The target is the phage XkdN-like protein, in a sequence that may be only one domain of it: MNMVDRLLKADVVNKLAERPEKKVKMERLSKLFGFDFIITLRAIDPERYADIQKMAVDFTNGSADNIDIYQMQTQTLLAGIADPDLKNKDLLEKFGAVLPGDIIRKLFLAGEIADLTAQITELNGYTTQEKADKAVKN
The starting binder is a nanobody, numbered sequentially along its chain: QVQLQESGGGLVQAGGSLRLSCAASGNIFRIDAFGWYRQAPGKEREFVAAITSGGSTKYADSVKGRFTISRDNAKNTVYLQMNSLKPEDTAVYYCASFSKGYWGQGTQVTVSS
Every structure and every outcome described here comes from computer models, and no experiment has checked any of them.

The first design carried the swap K100Q, in CDR3, the third of the binder's three variable loops. The starting nanobody had no pose the model could trust, so what K100 touched cannot be said. The swap is expected to help, and Q100 entered the running best. In the new model the backbone of Q100 hydrogen-bonds to the target's Q73, while its side chain lies against the target's A118. A likely reason is that glutamine stays polar without placing a charge beside a small nonpolar alanine.

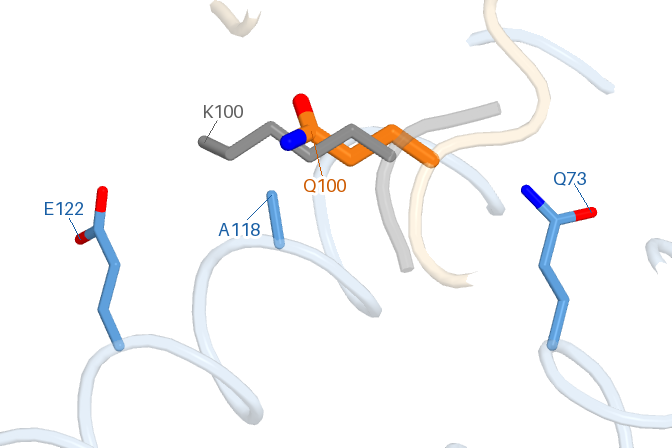
Close-up of K100Q with the target's Q73, A118 and E122; the old side chain is gray, the new one orange and the target's residues blue. Only one of the repeated predictions is pictured each time, with dashes for its possible hydrogen bonds; only those that persist from model to model count as bonds in the text.

Next came D32G, in CDR1. In the running best, D32 made only slight contact with the target's Q53 and M72. The predicted effect was strongly negative, and D32 stayed. The model no longer settled on a reliable pose, so there are no new contacts to read. Glycine removes the negative charge, which may matter more than D32's light contacts suggest.

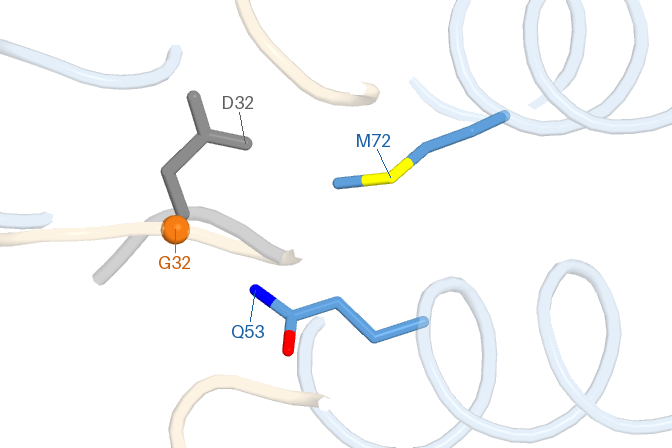
Close-up of D32G, laid onto the earlier design's pose, with the target's Q53 and M72.

G101Y returned to CDR3, where G101 just grazed the target's I69 and Q73. This design was a much poorer predicted binder, and the running best was unchanged. Again no trustworthy placement emerged. Tyrosine is far larger than glycine, and there may be no room for it here.

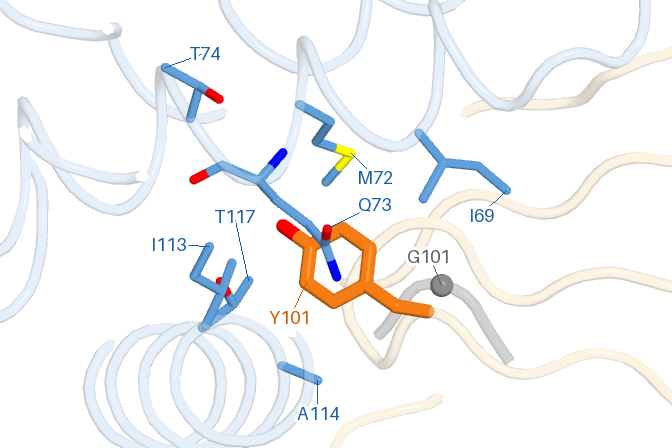
Close-up of G101Y, laid onto the earlier design's pose, with the target's I69, M72, Q73, T74, I113, A114 and T117.

The next design joined three swaps, I28F/A33S/S99W. In CDR1, I28 lay against the target's T121 and E122, and A33 against its Q53; in CDR3, S99 lightly met Y49, M72, Q73, T117 and T121. Together the swaps are expected to hurt badly, and none was kept. With no dependable pose for the trio, neither the contacts nor the design itself can show which swap did the harm.

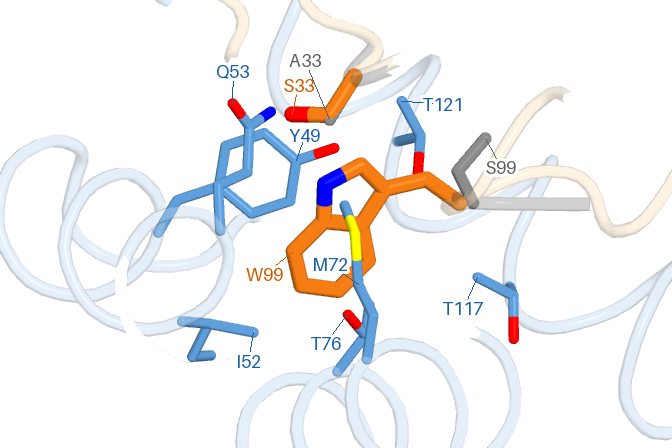
Close-up of S99W and A33S, laid onto the earlier design's pose, with the target's Y49, I52, Q53, M72, T76, T117 and T121.

I31Y changed a CDR1 residue whose backbone hydrogen-bonded to the target's Y49 and Q53, and whose side chain lay against T121, N124 and G125. It made a better predicted binder, and Y31 joined the running best. Both backbone bonds remained, and the tyrosine side chain added a hydrogen bond to the backbone of G125 while still resting on that glycine. Isoleucine has no polar group with which to do this, which probably explains the gain. Nearby, the backbone bond to the target's Q73 passed from Q100 to S99, and the binder's S56 lost its contact with K54.

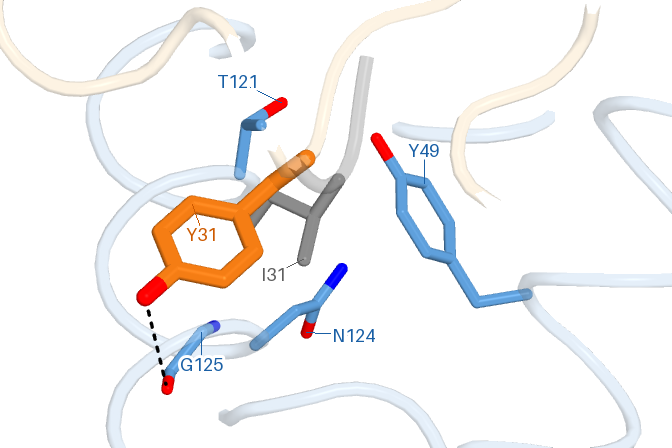
Close-up of I31Y with the target's Y49, T121, N124 and G125.

S99L was then tried alone. By now the backbone of S99 held a hydrogen bond to the target's Q73. The predicted effect was negative, and large, so serine stayed. The modelled complex lost its definition, leaving the fate of that bond unknown. Leucine's extra bulk may not have suited the loop as it was then placed.

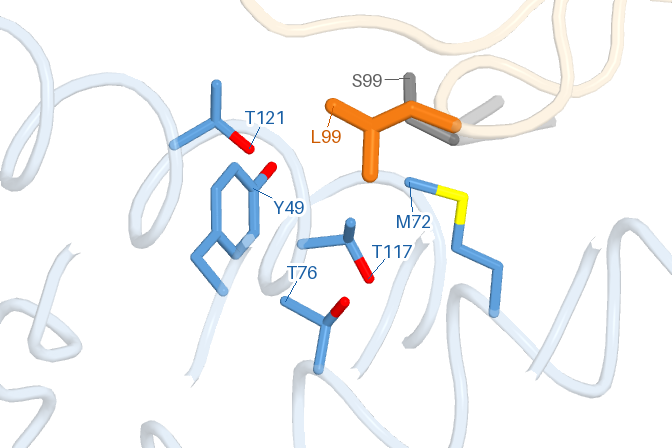
Close-up of S99L with the target's Y49, M72, T76, T117 and T121.

K58L turned to CDR2. K58 lay along the target's V57, D58 and N61, and its side chain hydrogen-bonded to the backbone of D58. The design was a far poorer predicted binder, and K58 was retained. No firm pose replaced the old one. Leucine cannot make a side-chain hydrogen bond, a plausible cost in such polar surroundings.

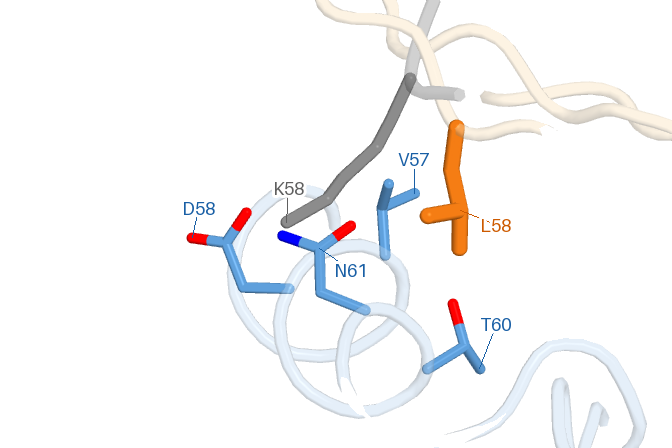
Close-up of K58L with the target's V57, D58, T60 and N61.

S97D lay in CDR3, where S97 only brushed the target's I69. It is expected to hurt a great deal, and the running best stood. The model gave no usable pose. Aspartate would bring a negative charge near a nonpolar isoleucine, though so slight a contact hardly accounts for so large an effect.

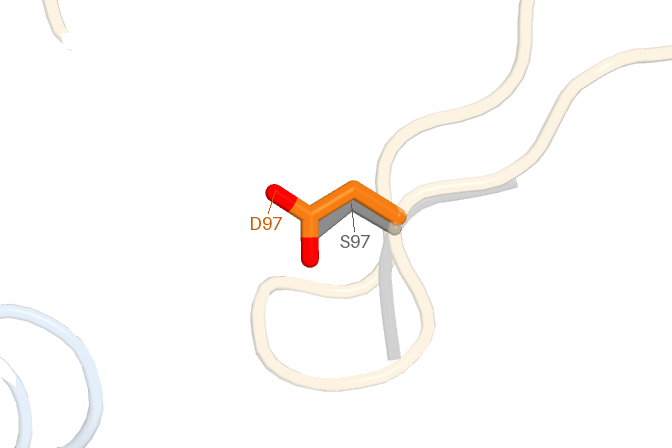
Close-up of S97D, laid onto the earlier design's pose, with no target residue close enough to be drawn.

D32Y revisited CDR1, where D32 still had its slight contact with the target's Q53 and M72. The prediction was much worse, and aspartate stayed. Here too the pose was lost. Tyrosine, like glycine before it, lacks the negative charge, so the same inference holds, although its bulk could also contribute.

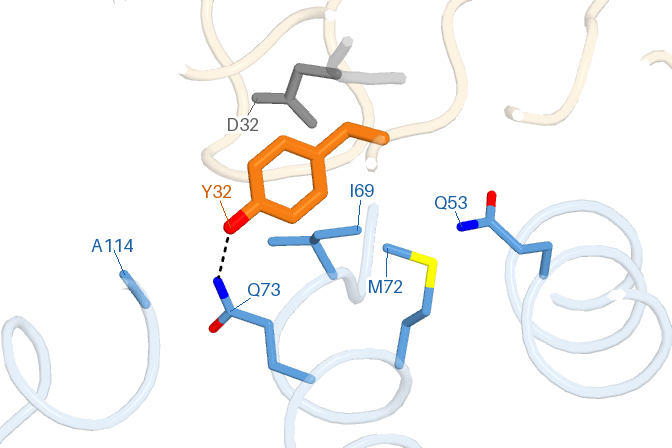
Close-up of D32Y with the target's Q53, I69, M72, Q73 and A114.

T52R changed a CDR2 threonine that rested on the target's Q53 and V57. The design was a much poorer predicted binder and was set aside. Its contacts could not be read, for want of a credible pose. Arginine is much larger than threonine, and may be too big for this spot.

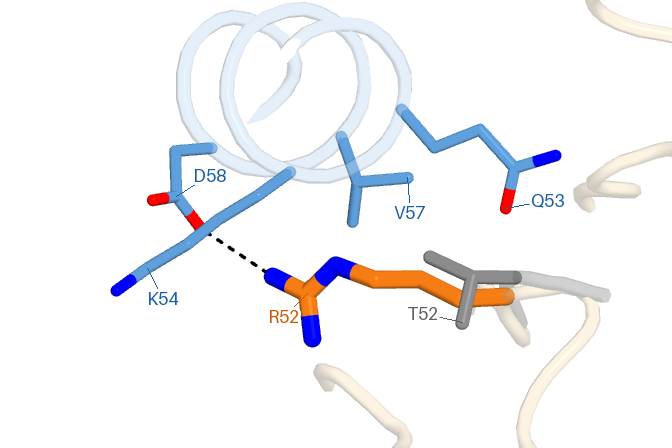
Close-up of T52R with the target's Q53, K54, V57 and D58.

K58N put a shorter, uncharged side chain where K58 touched V57, D58 and N61 and hydrogen-bonded to the backbone of D58. The predicted effect was close to nil, and with no gain K58 was kept. The asparagine side chain bonded to the backbones of V57 and D58 and still touched V57, while the backbone of Q100 regained its bond to Q73. It seems that hydrogen bonding, more than positive charge, was what counted here.

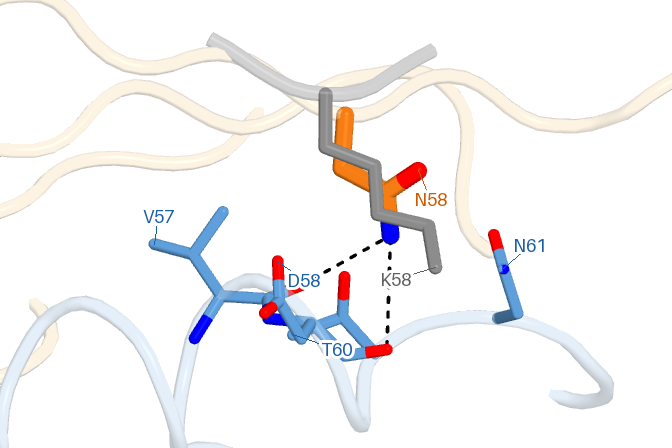
Close-up of K58N with the target's V57, D58, T60 and N61.

K58Y tested an aromatic side chain against the same lysine contacts. It is expected to hurt severely, and lysine stayed again. Y58 kept only the contact with V57. The binder's Y37 also lost a hydrogen bond to the target's D68, and T52 its contact with V57. The missing hydrogen bond to D58 fits the pattern seen with leucine and asparagine.

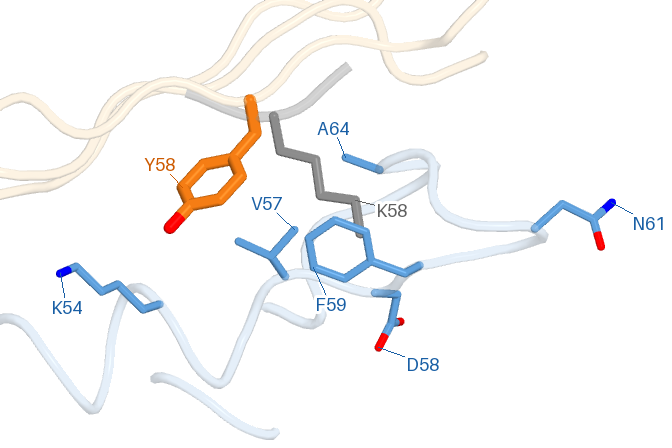
Close-up of K58Y with the target's K54, V57, D58, F59, N61 and A64.

Another design combined T52Y/K58T/S99H. T52 touched Q53 and V57, K58 had the contacts already described, and the backbone of S99 bonded to Q73. The trio was a far poorer predicted binder, and nothing was carried forward. With no reliable pose, and three swaps at once, the blame cannot be divided.

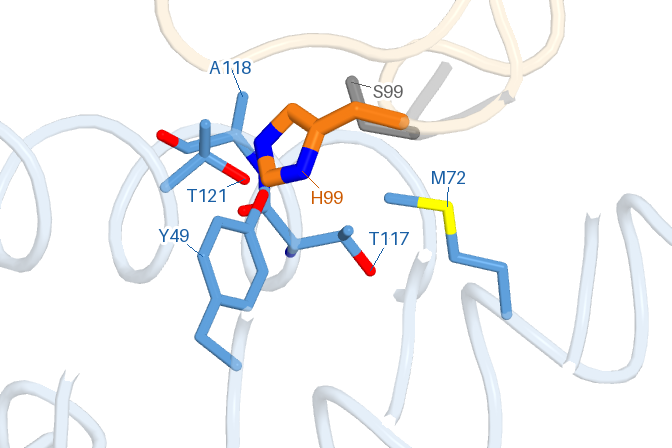
Close-up of S99H, laid onto the earlier design's pose, with the target's Y49, M72, T117, A118 and T121.

I28R replaced a CDR1 isoleucine lying against the target's A118, T121 and E122. The predicted effect was strongly negative, and isoleucine stayed. The model offered no settled pose. Arginine's charge could have paired with E122, but its size and polarity probably suit A118 poorly.

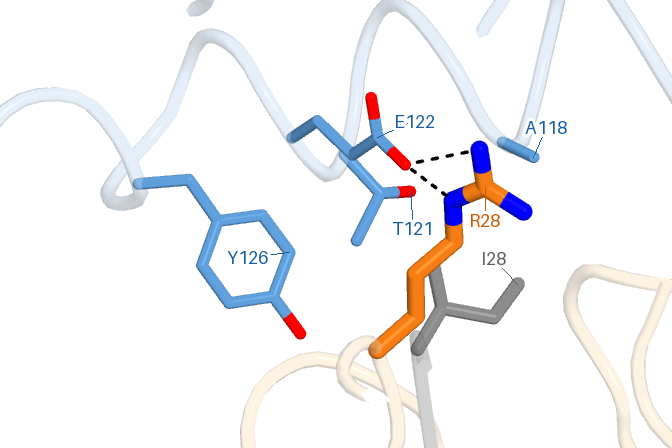
Close-up of I28R with the target's A118, T121, E122 and Y126.

The next design joined I28V/A50M/S99L. I28 touched A118, T121 and E122; A50, in CDR2, touched V57; and S99 made its backbone bond to Q73. Together they gave a better predicted binder, and all three were carried forward. The whole pose shifted. V28 kept T121 and E122, M50 reached I67 as well as V57, and L99 settled against Y49, M72 and T117. N27 now met G125, and Y31 touched P46 and Y49, having given up its backbone bond to Y49. Y37 lost its bond to D68, and F47 its contact with T60. More nonpolar contact may explain the gain, but no single swap can claim it. S99L alone had looked harmful, so its value seems to depend on its partners or on the new pose.

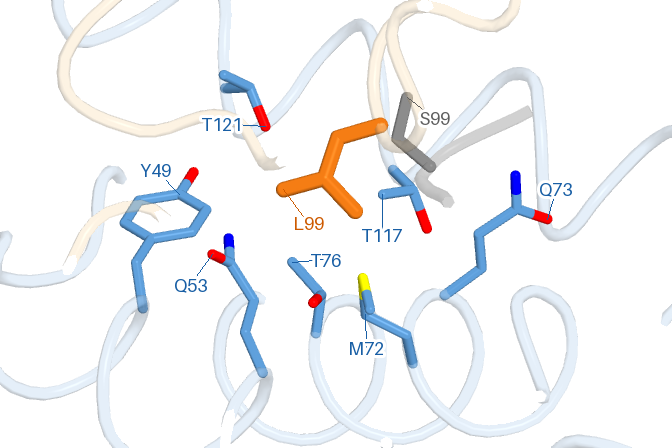
Close-up of S99L with the target's Y49, Q53, M72, Q73, T76, T117 and T121.

D32N kept nearly the size of D32, which now only skimmed the target's Q53, but removed its charge. It was a poorer predicted binder, and D32 remained. N32 made the same faint contact. Elsewhere the backbone of L99 gained a bond to Q73, while N27 lost G125 and the side chain of Q100 lost its bond to the backbone of A118. With size nearly constant, the missing negative charge is the likeliest cause, though the direct contacts do not show how it acts.

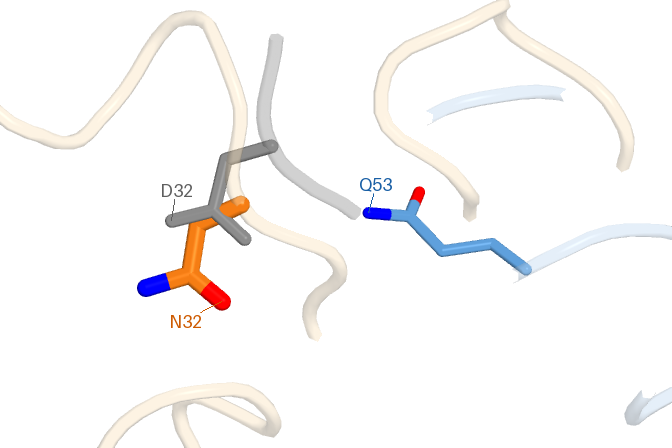
Close-up of D32N with the target's Q53.

K58L was then made in the shifted pose, where K58 touched V57, A64 and I67 and its side chain hydrogen-bonded to the backbone of S63. This time the swap is expected to help, and L58 entered the running best. Leucine lay against T60, G62, A64 and I67, and the side chain of the binder's K64 gained a hydrogen bond to the backbone of G62. The same swap had looked harmful beside D58; nonpolar neighbors such as A64 and I67 probably suit leucine better.

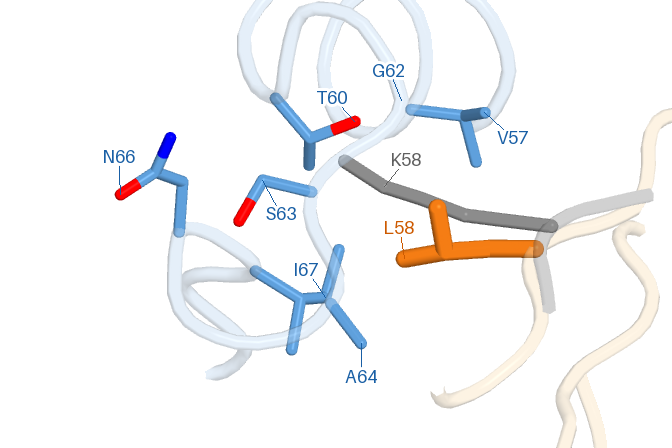
Close-up of K58L with the target's V57, T60, G62, S63, A64, N66 and I67.

That design, which carries I28V/I31Y/A50M/K58L/S99L/K100Q, is the overall best, and a far better predicted binder than the starting nanobody: QVQLQESGGGLVQAGGSLRLSCAASGNVFRYDAFGWYRQAPGKEREFVAMITSGGSTLYADSVKGRFTISRDNAKNTVYLQMNSLKPEDTAVYYCASFLQGYWGQGTQVTVSS

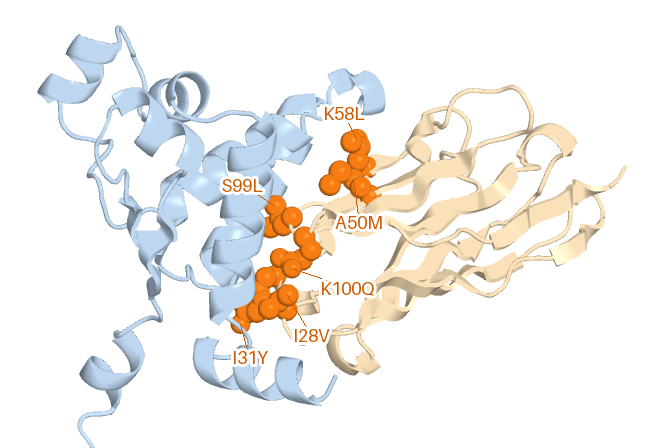
The whole final complex, with the target pale blue, the binder pale orange and the side chains that differ from the start shown as orange spheres.

What the predictions favor on this target is a mostly nonpolar surface framed by a few well-placed polar groups. In CDR1, position 31 favors tyrosine, which in the final model lies against P46, Y49 and N124 while its backbone bonds to Q53. Position 28 favors a modest nonpolar side chain beside T121 and E122; arginine looked harmful there, while valine was tested only in company. Position 32 favors aspartate, since glycine, tyrosine and asparagine all looked worse.

In CDR2, methionine at 50 covers V57 and I67, though its own share of the gain is unknown. Position 58 depends on the pose: a hydrogen-bonding side chain such as lysine or asparagine beside D58, but leucine once the loop faces A64 and I67. Position 52 favors the small threonine over arginine. S53, never varied, bonds to the target's A50 and Q53 in the final model.

In CDR3, leucine at 99 fills the space between Y49, M72 and T117, but is favored only with the shifted pose and its companion swaps. Glutamine at 100 bonds to the backbone of A118, and the backbone of F98, also never varied, bonds to Q73. The predictions advise against bulk at G101 and a negative charge at S97. They also suggest retesting a swap when the pose changes, since both S99L and K58L went from harmful to part of the best design.